# Tuning a nanobody against a Cetobacterium cofactor biosynthesis protein

The target is a dinitrogenase iron-molybdenum cofactor biosynthesis domain-containing protein from Cetobacterium, possibly a single domain of it. The binder is a 122-residue nanobody, numbered sequentially rather than by an antibody scheme. All structures and binding outcomes here are computed, and none is measured.

Target sequence: MKIAIVADNNKVSQHFGKAPGFFVYDGTNKTYYESIGHGAIPKQLKELGIDFVACGGIGEGAMNNLKEMNIKAFTGLEGFCDDIANGFFKQILVTGNSGCNSHDHSHHSHHSCNCKCGK

Starting binder: QVQLQESGGGLVQAGGSLRLSCAASGTGSSIDQAGWYRQAPGKEREFVATIFDDDTPMYADSVKGRFTISRDNAKNTVYLQMNSLKPEDTAVYYCAVRDARSPSAFFILNYWGQGTQVTVSS

Here is the predicted structure of the unmutated complex.
């Protein structure tokens, strides 16, 4: 399971089409990808096999592109990308797959744990 | 404030089916995300299924192909159709929702039901 979060630094981007890049989270790892151009992110997500993307603000054209690519967009989000990703995985995936980060319980700011797997 | 009432639980033989319902009530309530969770005795609560604002579903691997989440927005009701039930599906099933009028941040479901018991005998 993977989610992309379109980012401006460490915060979710309010401008999907102009964002400098996006983070991809798989519940354990966090990877950053630079945008390869204005309006390019939907194609980048499709090529990475990403089915879920989060952003703050998004234009109608970008939303239509995501729909055509079968990518679910979560819009209207604010705050740090790590907190959004933690909410996504904590509320949706509660199985015992926390072995790599099992000692980091829900903290409220940055939940990309650096204690176990991948750190 | 949203109030949730689950129904449809009970005792069923393995291989059988149940349909859970979760009715939401409250002045101006509007569900933009809903989910089902379950807790067996002595175990942590675990994710079962969620449905997003555009009716896109997501399932735990243990229930994929057997369970179907759906909703009826006119009734503010969320359903879980459970087929091919197994003894390991025995648990208290909780419905949870996110209210679009006062959304919690970060996919957090901020209203929870009291639970309905599902018991699957072998």
């Amino acid at each position: 399971m993977k989610i992309a979060i379109v980012a401006d630094n460490n915060k979710v981007s309010q401008h999907f089409g102009k964002a400098p890049g996006f983070f991809v989270y798989d519940g354990t790892n966090k990877t950053y990808y630079e945008s390869i151009g204005h309006g390019a992110i939907p194609k980048q997500l499709k090529e990475l096999g990403i089915d879920f993307v989060a952003c703050g603000g998004i234009g109608e054209g970008a939303m239509n592109n995501l729909k055509e690519m079968n990518i679910k967009a979560f819009t209207g989000l604010e705050g740090f990308c790590d907190d959004i990703a933690n909410g996504f995985f904590k509320q949706i995936l509660v199985t015992g797959n926390s072995g790599c980060n099992s000692h980091d319980h829900s903290h409220h700011s940055h939940h990309s744990c650096n204690c176990k797997c991948g750190k | 404030q949203v109030q949730l009432q689950e129904s449809g639980g009970g005792l069923v033989q393995a291989g059988g089916s149940l349909r859970l319902s979760c009715a939401a009530s409250g002045t101006g309530s509007s569900i933009d995300q809903a989910g089902w969770y379950r807790q067996a005795p002595g175990k942590e609560r675990e994710f079962v299924a969620t449905i997003f604002d555009d009716d896109t579903p997501m399932y735990a691997d243990s229930v994929k192909g057997r369970f179907t989440i759906s909703r009826d927005n006119a009734k503010n009701t969320v359903y879980l159709q459970m087929n091919s039930l197994k003894p390991e599906d025995t648990a208290v099933y909780y419905c949870a929702v996110r209210d679009a009028r006062s959304p919690s941040a970060f996919f957090i479901l901020n209203y929870w039901g009291q639970g309905t018991q599902v018991t699957v005998s072998s």

The site spans the target's strand residues F52, K72 and F74, a helical stretch including I84, G87, F88, Q91 and I92, and nearby loops. It is largely hydrophobic, with a positive charge at K72. The starting binder meets it with CDR2, CDR3 and framework residues Y37 and F47. Both chains have an F52, and every swap is on the binder.

## 1. Q33I, M58K, I108V

With Q33I, M58K and I108V in place, the binder plausibly binds far worse than the starting design. No reliable pose emerges, so the new contacts are unknown. In the starting design, Q33 in CDR1 has no steady partner and I108 in CDR3 rests on target Q91. M58 in CDR2 lies against target M1, F52, F88 and I92. A charge among those hydrophobic residues could be costly, but the swaps cannot be separated.

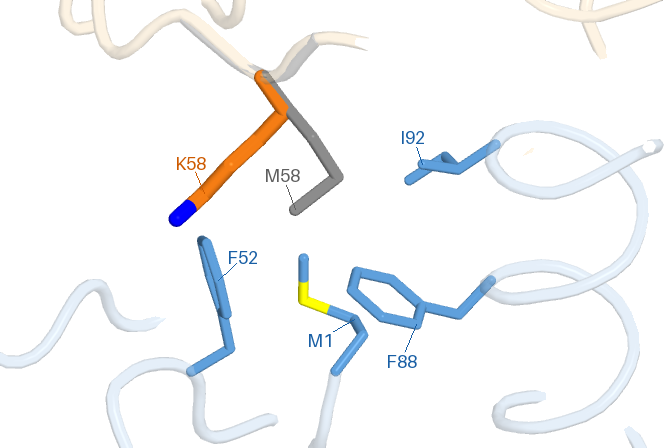
M58K with the variant overlaid on the earlier pose, showing the old side chain in gray, the new one in orange and target M1, F52, F88 and I92 in blue. Only one of the repeated predictions is pictured each time, with dashes for its possible hydrogen bonds; a bond that most other predictions lack is treated as absent in the text.

## 2. T56I, A105S, F106P

With T56I, A105S and F106P, predicted association deteriorates relative to the starting design. The pose shifts, and in CDR2, I56 packs against target K72, which threonine only grazes. In CDR3, position 105 stays unengaged, while 106 trades phenylalanine on target I84 for proline on L77. Losing the ring's packing may matter, though these contacts do not settle the cause.

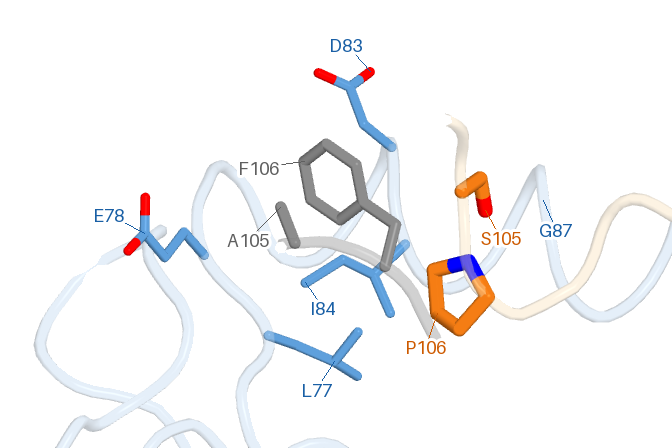
F106P and A105S near target L77, D83 and I84.

## 3. D53E, F106S, F107D

For D53E, F106S and F107D, modelled binding falls below that of the starting design. E53 loses the aspartate's salt bridge to target K72, and S106 sits on D83 instead of I84. F107 in CDR3 covers target F74, G87 and F88, whereas D107 only brushes L77 and Q91.

The binder moves, gaining contacts with target F74, T75 and L77, but its F47 leaves I92 and its D54 stops packing on K72. The gains probably cannot repay the lost aromatic packing and charge pairing.

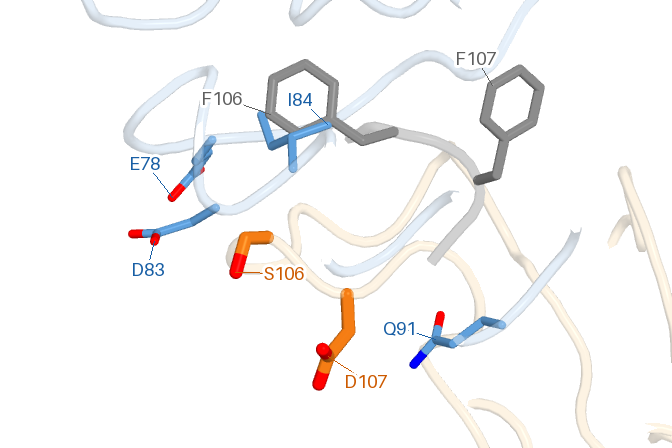
F107D and F106S near target D83, I84 and Q91, with the old binder overlaid on the new pose.

## 4. F52D, I108T

Trying F52D and I108T drops binding far below the starting design, per the model. No dependable pose is found. Binder F52 in CDR2 normally packs against target K72, F74 and I92. Aspartate might seem a partner for the lysine, but it gives up the ring's broad nonpolar surface. Threonine also makes the contact position beside target Q91 more polar, so either swap could contribute.

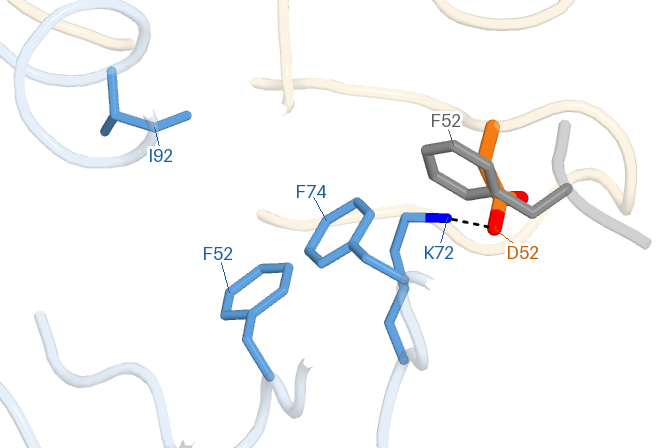
F52D near target F52, K72, F74 and I92.

## 5. Q33I, F106P, I108V

If the binder takes on Q33I, F106P and I108V, its engagement will likely be greatly enhanced over the starting design. I33 now packs on target I92, P106 meets L77 in place of I84, and the smaller V108 keeps the contact with Q91. In the shifted pose, binder L109 also reaches I92 as F47 leaves it, and M58 picks up target L93.

Gathering aliphatic side chains around I92 is a plausible source of the gain. Yet each swap also appears in variant 1 or 2, so the combination seems to matter. All three carry forward in the best design so far.

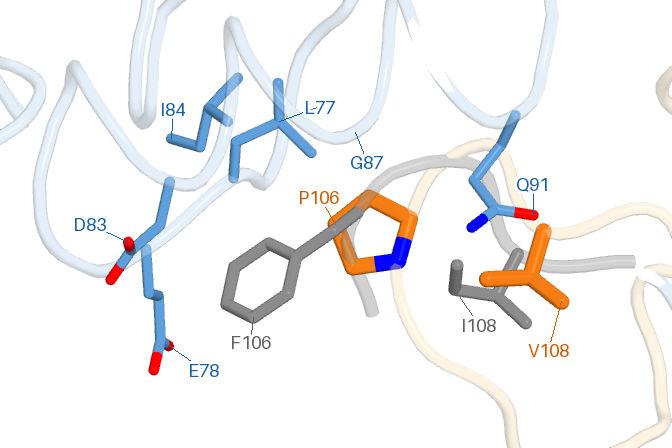
F106P and I108V near target L77, I84 and Q91.

## 6. T56I, P103E

T56I and P103E on the binder send predicted binding down against the best design so far. T56 already packs on target K72 in this design, and isoleucine merely keeps that contact. CDR3 position 103 has no steady partner as either residue. The pose shifts and binder T50 loses target I92, which may explain the decline, as might a loop loosened by removing proline.

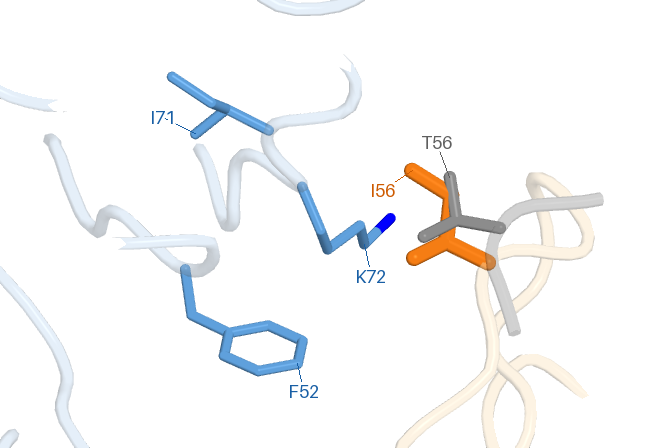
T56I near target F52, I71 and K72.

## 7. F52I, D53R

Carrying F52I and D53R, the binder plausibly binds far worse than the best design so far. Its placement becomes uncertain. Isoleucine is hydrophobic but lacks the flat ring that lies against target F52, K72 and F74. Arginine puts a positive charge where D53 pairs with K72, so repulsion is another reasonable suspect.

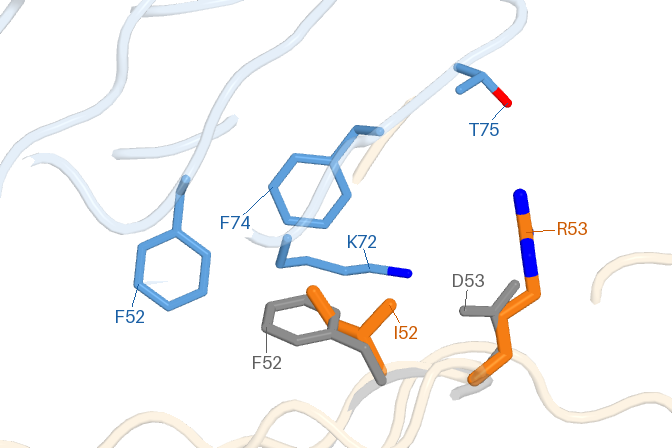
F52I and D53R near target F52, K72 and F74, with the variant overlaid on the earlier pose.

## 8. T56I, M58K, V108I

With T56I, M58K and V108I, modelled association weakens against the best design so far. I56 adds target K67 to its K72 contact. K58 keeps M1 and F52 and leaves F88 and L93, forming a salt bridge with D51 and hydrogen bonds to the backbones of D51 and N70. I108 rests on Q91 as valine does.

As the pose shifts, binder F47 gains target M1 and F107 gains I84 and Q91, while T50 loses I92. These mostly favorable-looking contacts do not explain the decline.

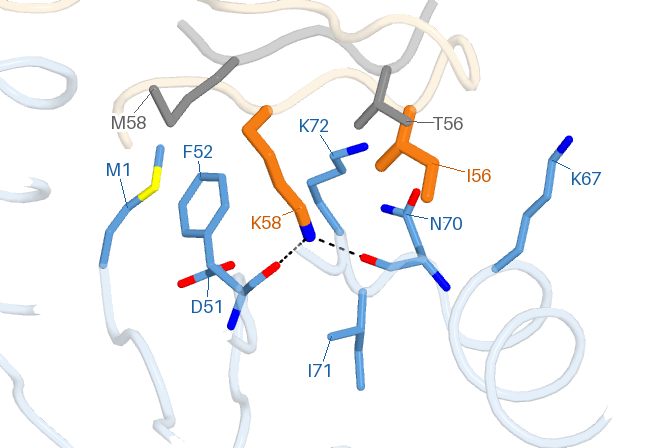
M58K and T56I near target D51, K67, N70 and K72.

## 9. Y59W, F107L

For Y59W and F107L, predicted binding deteriorates sharply from the best design so far. The model cannot place the binder with confidence. Y59 in CDR2 only skims target M1, while F107 spreads across F74, G87, F88 and I92. Leucine may be too small to fill that space beside glycine, although the bulkier tryptophan could also disturb the fit.

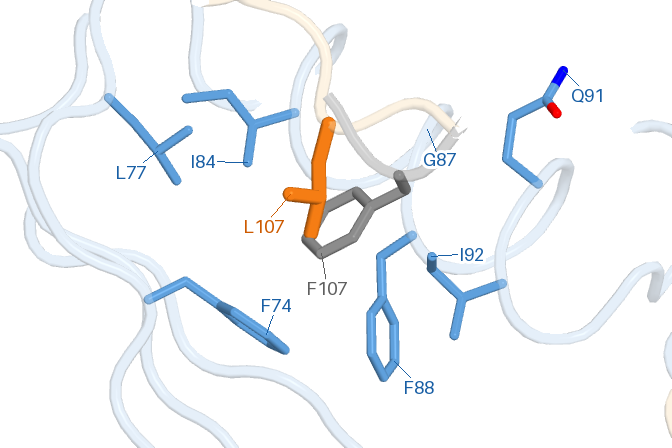
F107L near target F74, G87, F88 and I92.

## 10. D54E, F107H, N110D

Trying D54E, F107H and N110D leaves computed binding far below the best design so far. There is no trustworthy pose to inspect. Glutamate keeps the charge of D54 but lengthens its reach, possibly spoiling the salt bridge with target K72. Histidine keeps a ring at 107, but a smaller, more polar one for a hydrophobic patch. N110 in CDR3 has no steady contact to lose.

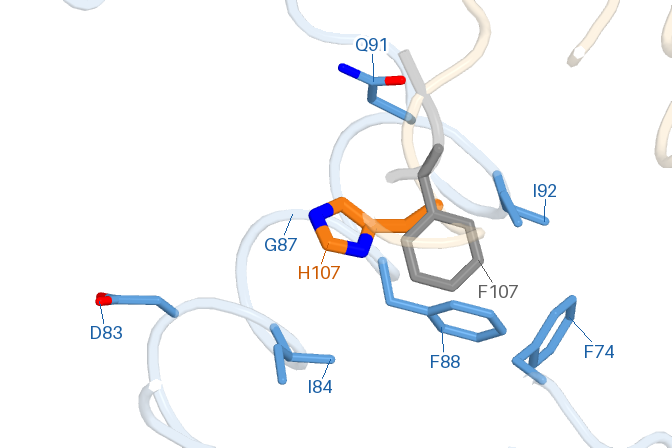
F107H near target F74, G87, F88 and I92.

## 11. T56I, M58K, N110D

If the binder takes on T56I, M58K and N110D, its engagement will likely exceed that of the best design so far. I56 spans target K67 and K72. K58 exchanges F88 and L93 for packing on D51 and hydrogen bonds to the D51 and N70 backbones, while retaining M1 and F52. The pose shifts with the same changes at binder F47, T50 and F107 as in variant 8.

That variant differs only in having I108 and N110, so valine at 108, aspartate at 110 or both appear to tip the balance. D110 has no steady target contact, and the reason remains unclear. All three swaps carry forward.

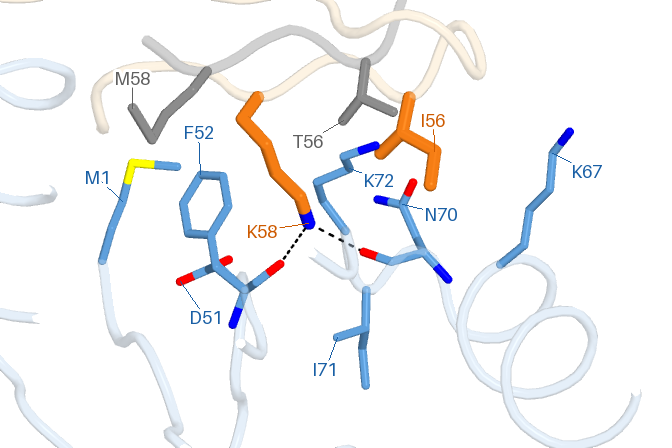
M58K and T56I beside target D51, F52, K67, N70 and K72.

## 12. S30G, P103K, A105P

S30G, P103K and A105P on the binder leave predicted binding about level with the best design so far. Neither position 30 in CDR1 nor 103 and 105 in CDR3 makes steady target contact, before or after, which probably explains the tolerance. The swaps are not kept.

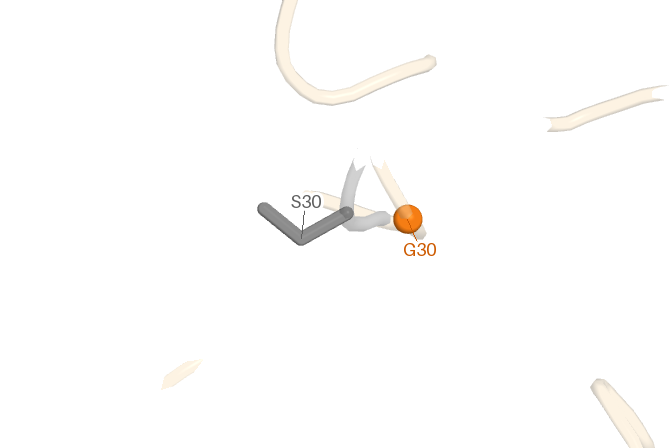
S30G, with no target residue close enough to draw.

## 13. S30G, A105P

With only S30G and A105P in place, the binder plausibly binds about as well as the best design so far. Both positions again lack a steady partner. Comparison with variant 12 suggests that P103K makes little difference in this setting. Neither swap is kept.

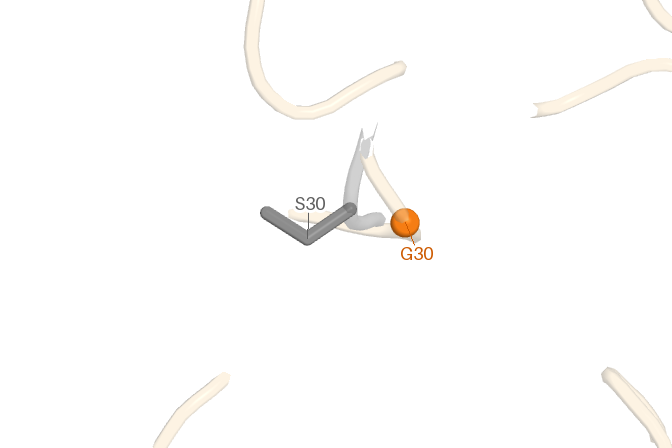
S30G, with no target residue within drawing range.

## 14. D32E, P57T

With D32E and P57T, predicted association improves on the best design so far. Position 32 in CDR1 has no steady contact either way, and position 57 in CDR2 just grazes target N70 as either residue. The contacts do not account for the gain, though replacing proline might let CDR2 settle more comfortably. Both swaps carry forward.

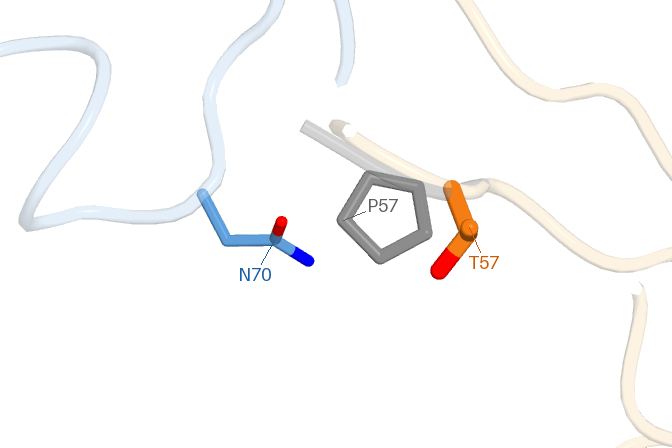
P57T near target N70.

## 15. D54V, T57D, F107M

For D54V, T57D and F107M, modelled binding falls steeply from the best design so far. V54 still packs on target K72 but loses both the salt bridge and a backbone hydrogen bond to K67. D57 drifts from N70. M107 retains F74, F88, Q91 and I92 but no longer reaches I84 or G87.

In the altered pose, binder E32 pairs with K72, I33 moves from I92 to F74, and Y37 loses its packing on I92 and V94. The replacement salt bridge apparently cannot offset these losses.

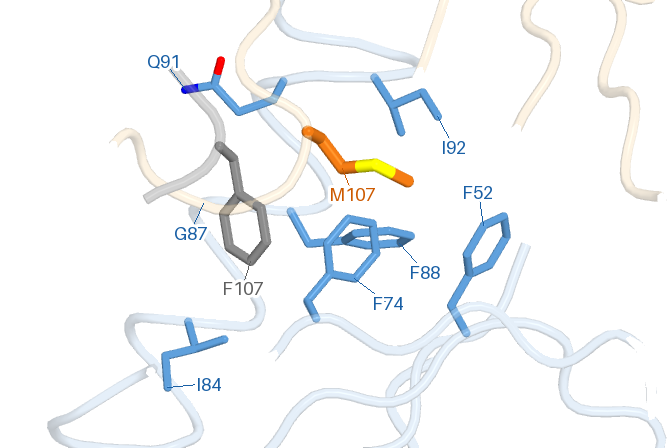
F107M near target F74, I84, G87, F88 and I92.

## 16. F52K, T57F, Y59R

Trying F52K, T57F and Y59R lowers binding far below the best design so far, per the model. No credible pose results. Lysine removes the ring from target F52, K72 and F74 and brings like charge toward K72, a likely penalty. Positions 57 and 59 have only glancing contacts with target N70 and M1, but their new side chains may also interfere.

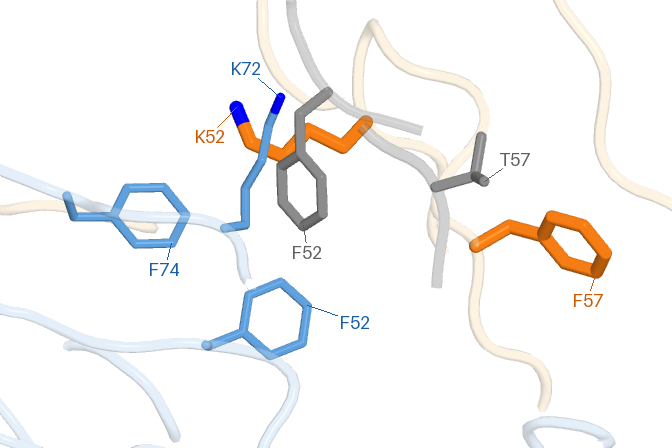
F52K and T57F, shown with target F52, K72 and F74.

## What this target wants from a binder

The best design overall is variant 14, which carries D32E, Q33I, T56I, P57T, M58K, F106P, I108V and N110D. It is predicted to bind far better than the starting design, with a confidently modelled interface.

Final binder: QVQLQESGGGLVQAGGSLRLSCAASGTGSSIEIAGWYRQAPGKEREFVATIFDDDITKYADSVKGRFTISRDNAKNTVYLQMNSLKPEDTAVYYCAVRDARSPSAPFVLDYWGQGTQVTVSS

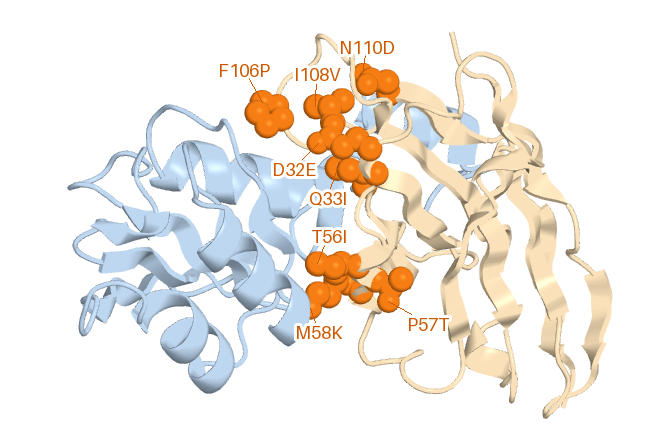
The whole final complex, with the target in pale blue, the binder in pale orange and side chains that differ from the start as orange spheres.

The predictions favor two phenylalanines on the binder: F52 against target F52, K72 and F74, and F107 across F74 and the helical patch from I84 to I92. They also favor short acidic side chains at binder 53 and 54, both paired with target K72.

Around this core, the preferred design places I33, Y37 and L109 on target I92, with Y37 also hydrogen bonding to its backbone. Binder F47 covers M1 and L93, P106 meets L77, and V108 rests on Q91. Binder I56 lies against K67 and K72, while K58 forms a salt bridge with D51 and hydrogen bonds to the target backbone. The swaps among these help only in certain combinations, whereas binder positions 30 and 105 appear permissive.

The predictions argue against replacing either phenylalanine, even with another hydrophobic residue, and against lengthening, neutralizing or reversing the charged side chains at 53 and 54. Every such variant fares worse in the model, though each carries other swaps, so these preferences remain inferences.